# Shaping a nanobody against a bacterial membrane protein

The target is an apoptosis inducing membrane protein from Pseudomonadota, possibly just one domain of it.

Target sequence: MAKYITLDTANDGNVHINTDQILYAETASSTAGDIYLSNGTHKLTVTGTGLTSGFAENVNTALVTAAETSWTNAAVAVSKDGGLVFTSIAIGTV

Starting nanobody: QVQLQESGGGLVQAGGSLRLSCAASGSVDRSYAMGWYRQAPGKQRELVAVIFLTRTYYADSVKGRFTISRDNAKNTVYLQMDSLRPEDTAVYYCNAKNLVRGRKDYWGQGTQVTVSS

The two are predicted to dock like this:
Amino acid sequence: MAKYITLDTANDGNVHINTDQILYAETASSTAGDIYLSNGTHKLTVTGTGLTSGFAENVNTALVTAAETSWTNAAVAVSKDGGLVFTSIAIGTV
Amino acid sequence: QVQLQESGGGLVQAGGSLRLSCAASGSVDRSYAMGWYRQAPGKQRELVAVIFLTRTYYADSVKGRFTISRDNAKNTVYLQMDSLRPEDTAVYYCNAKNLVRGRKDYWGQGTQVTVSS
């Protein structure tokens, strides 16, 4: 059963990411957060503001929530709690 | 408040297998990433494998030979090590990190793995 997390970004819209592809997230700076992909080669870098206030925690919480909701195929929105702003997402290499 | 206890290390001939276990305290739940690191003498500690929820990651040097798995009911993480090589000789450490809350890493005491040629 496919499950997604979503990030509501200013430039790229509401981006859906299949949780099967995600290892976990880390905060890189106040303006950048990384979502490491399970292939070990690539990551998604989220550009934004206020990300040190909980980017990694909010993404990883969404991953746990998605794993706990076995009854639905719903996308779980990543919280912006803490004043987070998501601007854009780009793929990169680790 | 998290305690980790490794077991299963030992001496094995090249080409052999070992299975490491790490029993975690009951406060470890699915919010934790669990992993194995190793440190050979004179080298920096390196990540070997990590598991979070259902997803795994392996260092390139162990892909295809090592398998990490997790039994949430027993609160235990395993590292199955097959096709062992002398360069796998190291102290292996279990690690737990809460990815949802806090940033503190917890480490086990380590278990020695020695692979003879």
């Amino acid at each position: 059963m496919a499950k997604y997390i979503t990030l509501d970004t200013a430039n790229d819209g509401n981006v859906h990411i299949n949780t099967d592809q995600i290892l976990y997230a880390e905060t890189a700076s106040s303006t950048a957060g990384d979502i490491y992909l399970s292939n070990g080669t690539h990551k998604l870098t989220v550009t934004g503001t206020g990300l040190t206030s909980g980017f990694a925690e909010n993404v990883n919480t969404a991953l746990v929530t998605a794993a706990e909701t076995s009854w639905t195929n719903a996308a779980v929105a990543v919280s912006k709690d803490g004043g987070l702003v998501f601007t854009s997402i780009a793929i990169g290499t680790v | 408040q998290v305690q980790l206890q490794e077991s299963g290390g030992g001496l094995v001939q090249a080409g052999g297998s070992l299975r490491l276990s790490c029993a975690a305290s009951g406060s470890v739940d699915r919010s934790y990433a669990m992993g194995w690191y190793r440190q050979a003498p004179g080298k920096q500690r390196e990540l070997v494998a990590v598991i979070f929820l259902t997803r795994t990651y392996y260092a390139d040097s162990v892909k295809g030979r090592f398998t990490i798995s997790r039994d949430n009911a027993k609160n235990t993480v395993y590292l199955q090590m097959d096709s062992l090589r002398p360069e796998d000789t190291a102290v292996y450490y279990c690690n737990a990190k809460n990815l949802v809350r806090g940033r503190k890493d917890y480490w086990g005491q380590g278990t020695q793995v020695t692979v003879s040629s």

The target site combines a helical face, running from Glu57 to Glu68, with strand residues Leu23, Tyr24 and Glu26 and nearby Thr19 and Asp20. All structures and binding effects here are computed, and only experiments could confirm them.

Numbering is sequential along each chain, without an antibody scheme. Replacements are always in the binder, and the residues they contact are the target's. Each candidate is made from and compared with the reference, the best design so far.

## The CDR2 surface

Arginine 55 lies against Asp20 and Leu23, hydrogen bonding to the Asp20 backbone, while threonine 56 grazes Leu23 and Ser38. With arginine 55 to threonine and threonine 56 to leucine, is predicted binding tighter, looser or the same?

About the same, so the reference stays. Thr55 bonds to the Ile22 backbone and rests against Leu23 and Ser38, Leu56 only grazes Ser38, and binder Arg103 reaches Glu57. One backbone bond may simply substitute for another.

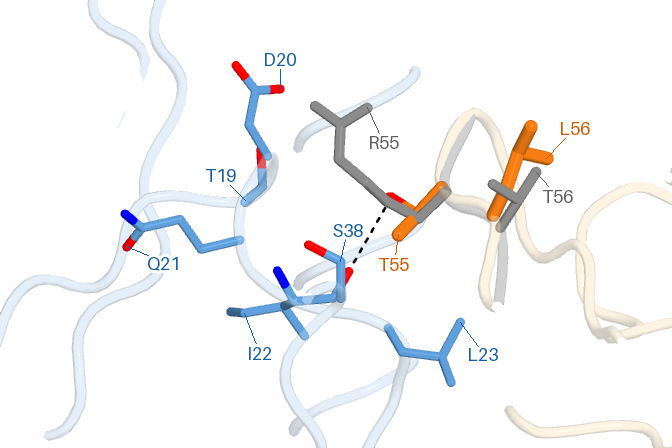
Arginine 55 to threonine and threonine 56 to leucine near target Asp20, Ile22, Leu23 and Ser38, with old side chains gray, new ones orange and target residues blue. The close-ups each come from a single predicted structure, whose polar contacts are dashed; only those that persist from model to model count as bonds in the text.

Phenylalanine 52 nestles against Tyr24, Leu63 and Val64. Would a candidate with phenylalanine 52 to aspartate be expected to bind better or worse?

Far worse, and no reliable bound arrangement emerges. Putting a small, charged group into this hydrophobic patch probably sacrifices packing and carries a desolvation cost.

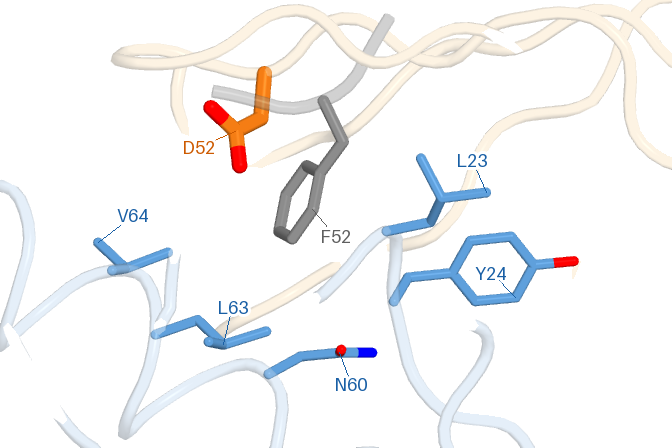
Phenylalanine 52 to aspartate beside target Tyr24, Leu63 and Val64.

## CDR3 and the CDR2 turn

In CDR3, lysine 97 just brushes Glu26, and glycine 102 has no lasting contact. Does combining lysine 97 to arginine with glycine 102 to lysine leave predicted affinity intact?

It actually increases, and this candidate becomes the reference. Arg97 forms a salt bridge with Glu26 and a hydrogen bond to Tyr24, while Lys102 lies along Glu57 and pairs with its charge. Long, positive side chains plausibly suit these glutamates, though this comparison cannot divide the credit.

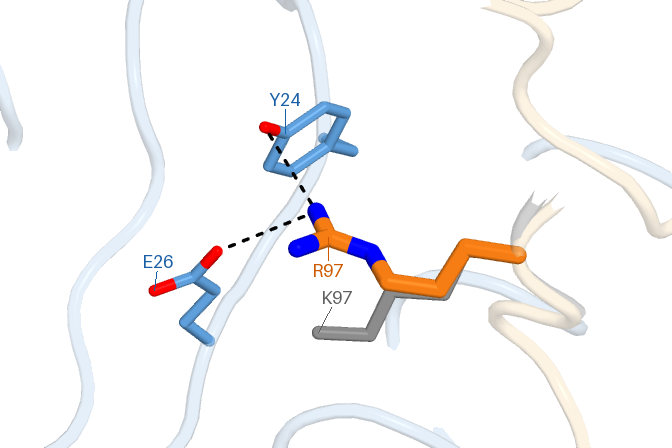
Lysine 97 to arginine beside target Tyr24 and Glu26.

Threonine 54 in CDR2 makes no consistent contact with the target. What is the verdict on threonine 54 to glycine?

Favourable: predicted binding improves, and Gly54 joins the reference. It makes no contact either, and binder Arg55 leaves Leu23. The contacts do not explain the gain, although glycine may ease the loop's turn.

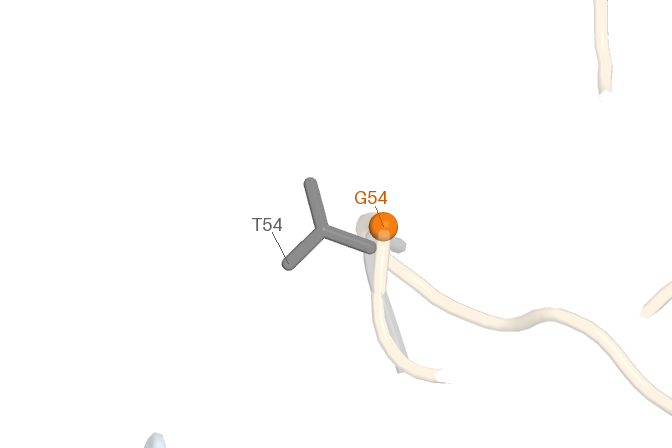
Threonine 54 to glycine, with no target residue close enough to draw.

## Polar contacts and aromatic rings

Arginine 30 in CDR1 now lies against Ala67 and Glu68, arginine 55 bonds to Thr19 and pairs with Asp20, and arginine 97 pairs with Glu26. Do arginine 30 to serine, arginine 55 to glycine and arginine 97 to aspartate make modelled binding tighter, looser or the same?

Much looser. Ser30 hydrogen bonds to Glu68, but Gly55 only skims Leu23 and Asp97 holds nothing. Losing the salt bridges and placing a negative charge near Glu26 may both contribute.

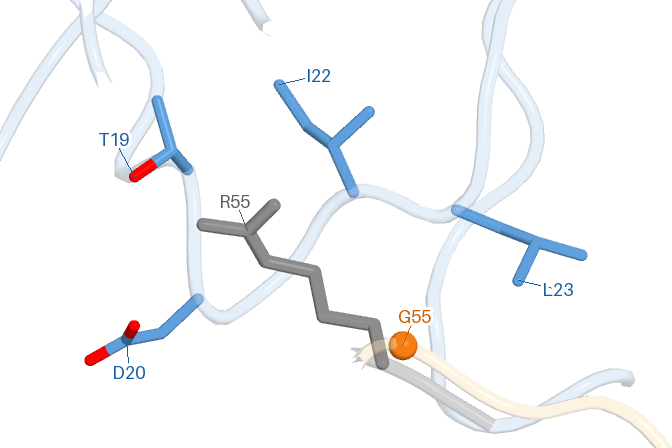
Arginine 55 to glycine near target Thr19, Asp20 and Leu23.

Phenylalanine 52 occupies the hydrophobic patch, threonine 56 grazes Leu23 and Ser38, and tyrosine 57 covers Leu23 and Gly40. Suppose you could order phenylalanine 52 to histidine, threonine 56 to glutamate and tyrosine 57 to phenylalanine together: is the prediction better or worse?

Far worse. Phe57 keeps the tyrosine's contacts and Glu56 merely brushes Ser38, but His52 trades hydrophobic packing for a bond to the Leu23 backbone. Binder Leu53 also loses Val64. Polarity at 52 is the likeliest cause, consistent with the aspartate result.

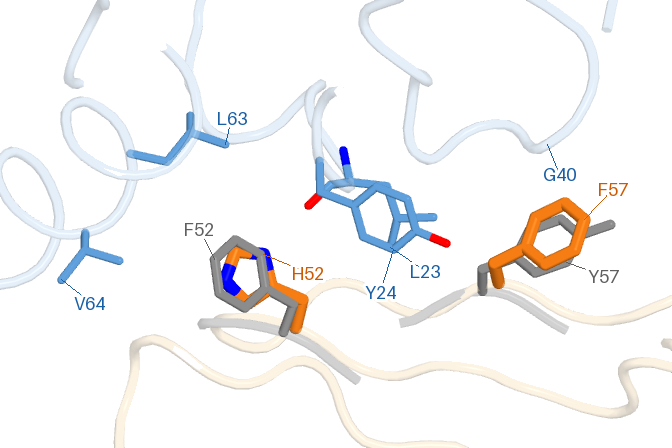
Phenylalanine 52 to histidine and tyrosine 57 to phenylalanine near target Leu23, Tyr24, Gly40, Leu63 and Val64.

## Along the helical face

Valine 28 makes no stable contact, arginine 30 meets Ala67 and Glu68, and lysine 102 pairs with Glu57. Does computed affinity survive valine 28 to isoleucine, arginine 30 to serine and lysine 102 to glycine?

No, it drops. Ile28 and Gly102 engage nothing, and Ser30 only skims Val64 and Glu68. Binder Phe52 also slips off Leu63 and Val64, so the cost may extend beyond the lost salt bridge.

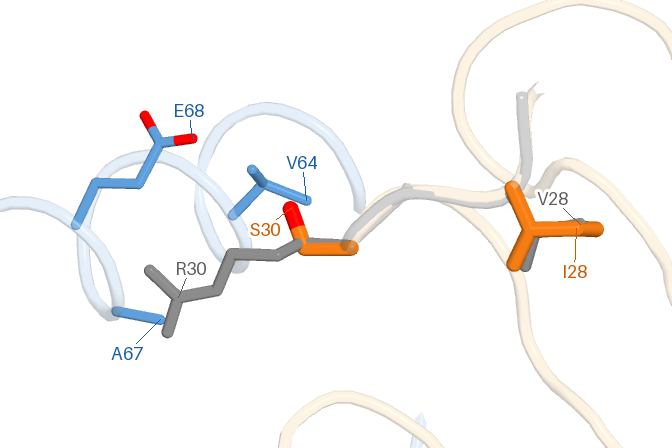
Arginine 30 to serine and valine 28 to isoleucine near target Val64, Ala67 and Glu68.

What is the verdict on just arginine 30 to serine and lysine 102 to glycine, changing the residues beside Glu68 and Glu57?

Unfavourable, with weaker predicted binding. Ser30 bonds to Glu68 this time, while Gly102 hardly reaches Glu57. The drop therefore does not require Ile28, but either remaining replacement could be responsible.

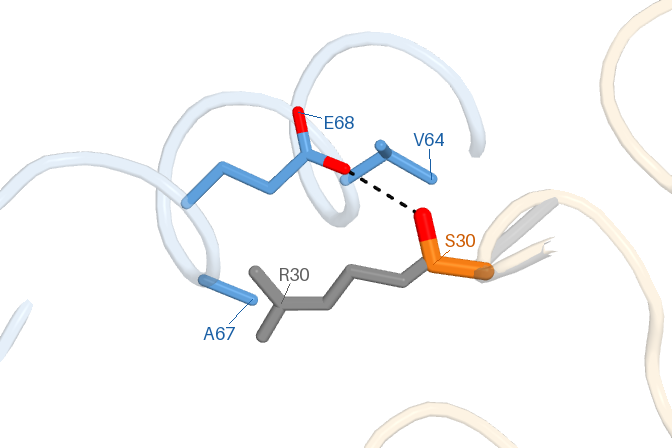
Arginine 30 to serine beside target Val64, Ala67 and Glu68.

Take lysine 102 to tyrosine alone, at the salt bridge to Glu57. Is predicted binding tighter, looser or the same?

Looser. Tyr102 only brushes Glu57, and binder Phe52 loses Val64. This isolates position 102 and suggests that a neutral ring cannot stand in for lysine's charge and flexible reach.

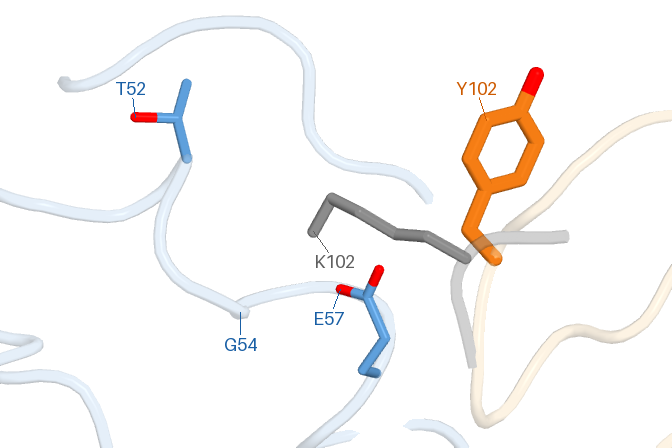
Lysine 102 to tyrosine near target Thr52, Gly54 and Glu57.

## Across strand and helix

Tyrosine 57 covers Leu23 and Gly40, and arginine 97 pairs with Glu26. Should tyrosine 57 to arginine with arginine 97 to glycine bind better or worse in the model?

Far worse. Arg57 touches Leu23 and Tyr36 and bonds to Tyr24, but Gly97 leaves Glu26 unpartnered, and binder Phe52 loses Leu63. The new contacts apparently cannot repay the loss of the ring and the salt bridge.

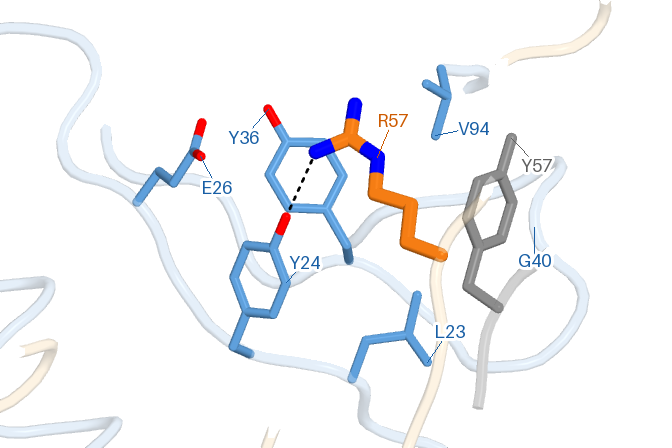
Tyrosine 57 to arginine near target Leu23, Tyr24, Tyr36 and Gly40.

Tyrosine 57 rests on Leu23 and Gly40, valine 100 on Asn60 and Thr61, and lysine 102 on Glu57. Do tyrosine 57 to leucine, valine 100 to leucine and lysine 102 to threonine preserve expected affinity?

No, it falls sharply. Leu57 keeps the same partners and Leu100 adds Val64, but Thr102 scarcely meets Glu57. Binder Phe52 loses Val64, so Leu100 may be crowding it, compounding the missing charge.

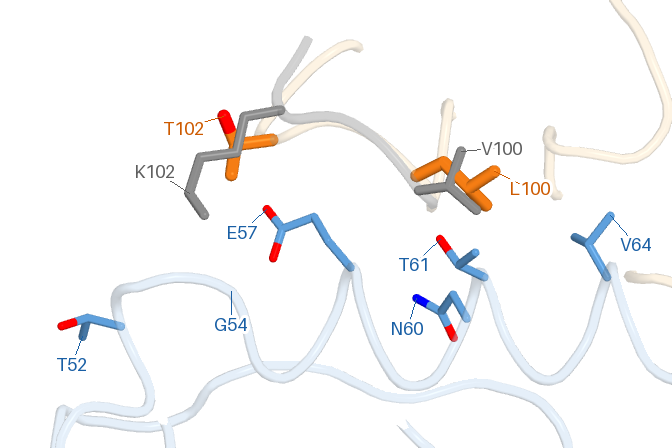
Valine 100 to leucine and lysine 102 to threonine near target Glu57, Asn60, Thr61 and Val64.

Leucine 53 fits against Leu63, Val64 and Ala67, while threonine 56 grazes Leu23 and Ser38. What is the verdict on leucine 53 to tryptophan with threonine 56 to valine?

Strongly unfavourable for predicted binding. Val56 stays peripheral, while Trp53 gives up Leu63 for Glu68. Binder Arg30 loses Ala67, and binder Arg55 shifts from Thr19 toward Ile22. The large ring probably fits this surface poorly.

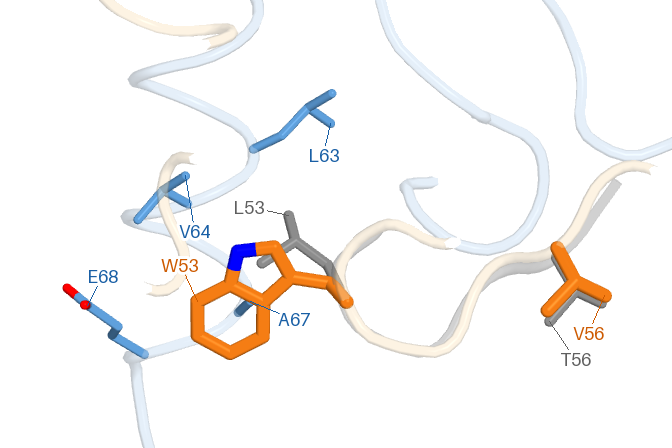
Leucine 53 to tryptophan and threonine 56 to valine near target Leu63, Val64, Ala67 and Glu68.

## The rim and its neighbours

Arginine 30 lies against Ala67 and Glu68. With arginine 30 to asparagine alone, is computed binding tighter, looser or the same?

About the same, and the reference stays. Asn30 only skims Val64 and Glu68, and binder Arg55 loses a hydrogen bond to Thr19. Arginine seems dispensable at 30, which points toward position 102 in the earlier serine and glycine pairing.

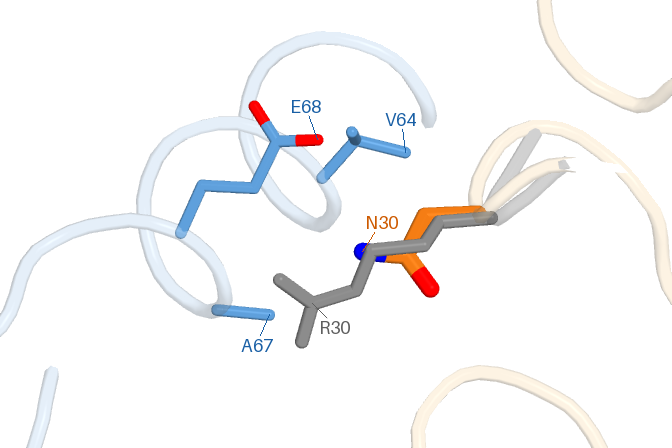
Arginine 30 to asparagine beside target Val64, Ala67 and Glu68.

Arginine 30 meets Ala67 and Glu68, arginine 55 holds Thr19 and Asp20, and lysine 104 in CDR3 has no regular partner. Is a candidate with arginine 30 to asparagine, arginine 55 to lysine and lysine 104 to proline predicted to bind better or worse?

Better, and it becomes the reference. Asn30 bonds to Glu68, and Lys55 bonds to the backbones of Thr19 and Ile22, although binder Phe52 loses Leu63. Pro104 makes no contact but might stiffen CDR3. Asparagine alone was neutral, so the gain probably needs one or both of the other replacements.

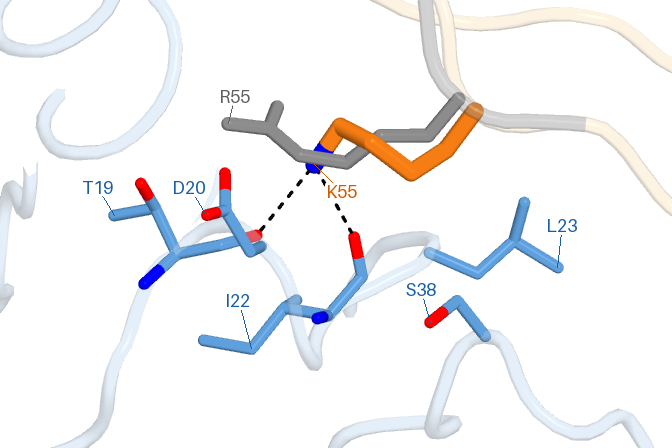
Arginine 55 to lysine near target Thr19, Asp20 and Ile22.

Valine 28 has no partner, lysine 55 holds the Thr19 and Ile22 backbones, and arginine 97 engages Tyr24 and Glu26. Do valine 28 to isoleucine, lysine 55 to arginine and arginine 97 to aspartate leave predicted affinity intact?

No, it drops steeply. Ile28 adds no contact, Arg55 keeps only the Thr19 bond, and Asp97 loses both partners. Charge reversal near Glu26 is the main suspect, since every candidate lacking a positive residue at 97 fares much worse, though always alongside other replacements.

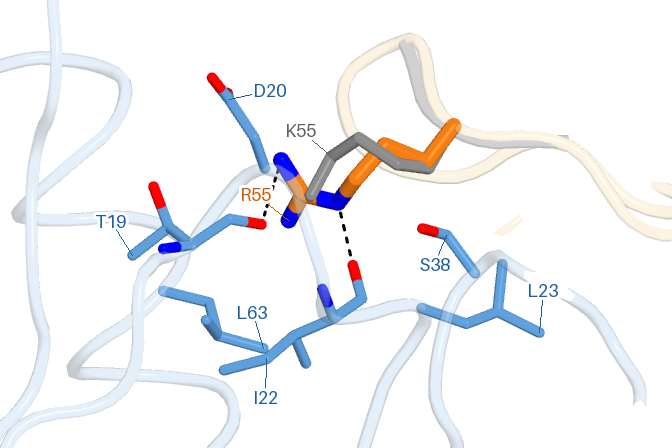
Lysine 55 to arginine near target Thr19, Asp20 and Ile22.

Leucine 53 contacts Leu63, Val64 and Ala67, and valine 100 meets Asn60 and Thr61. Lysine 102 now lies along Glu57 and bonds to the Thr52 backbone. What is the verdict on leucine 53 to phenylalanine, valine 100 to histidine and lysine 102 to threonine?

Strongly unfavourable in the prediction, with no trustworthy placement on the target. Contacts therefore cannot explain it, but bulkier rings and the loss of lysine are plausible causes.

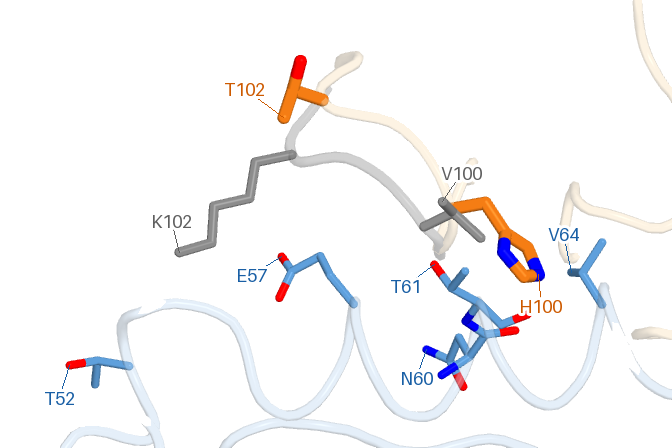
Valine 100 to histidine and lysine 102 to threonine, overlaid on the reference pose near target Thr52, Glu57, Asn60 and Thr61.

## What this target wants

The best design carries Asn30, Gly54, Lys55, Arg97, Lys102 and Pro104. It is predicted to bind far better than the start, with a confidently modelled interface.

Final sequence: QVQLQESGGGLVQAGGSLRLSCAASGSVDNSYAMGWYRQAPGKQRELVAVIFLGKTYYADSVKGRFTISRDNAKNTVYLQMDSLRPEDTAVYYCNARNLVRKRPDYWGQGTQVTVSS

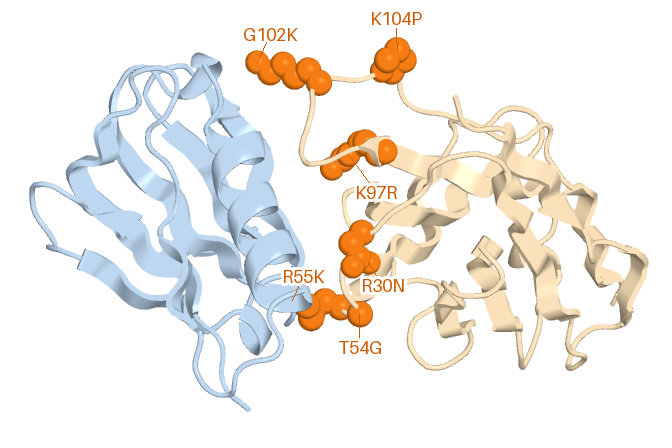
The final complex, with the target pale blue, the binder pale orange and side chains that differ from the start as orange spheres.

The predictions favor a hydrophobic centre: binder Phe52 against Tyr24 and Val64, Leu53 against Leu63, Val64 and Ala67, and Tyr57 over Leu23 and Gly40. Binder Leu99, never varied, meets Tyr24 and Asn60, while compact Val100 meets Asn60 and Thr61.

Around that centre they favor long, positive binder side chains: Arg97 for Tyr24 and Glu26, Lys102 for Glu57 and the Thr52 backbone, and Lys55 for the Thr19 and Ile22 backbones. Binder position 30 accepts asparagine beside Glu68, and glycine helps at 54 without touching the target.

They argue against a small, charged residue at 52 and against giving up lysine at 102. On evidence from combined replacements, it also seems best to avoid histidine at 52, aspartate or glycine at 97, and extra bulk at 53 or 100.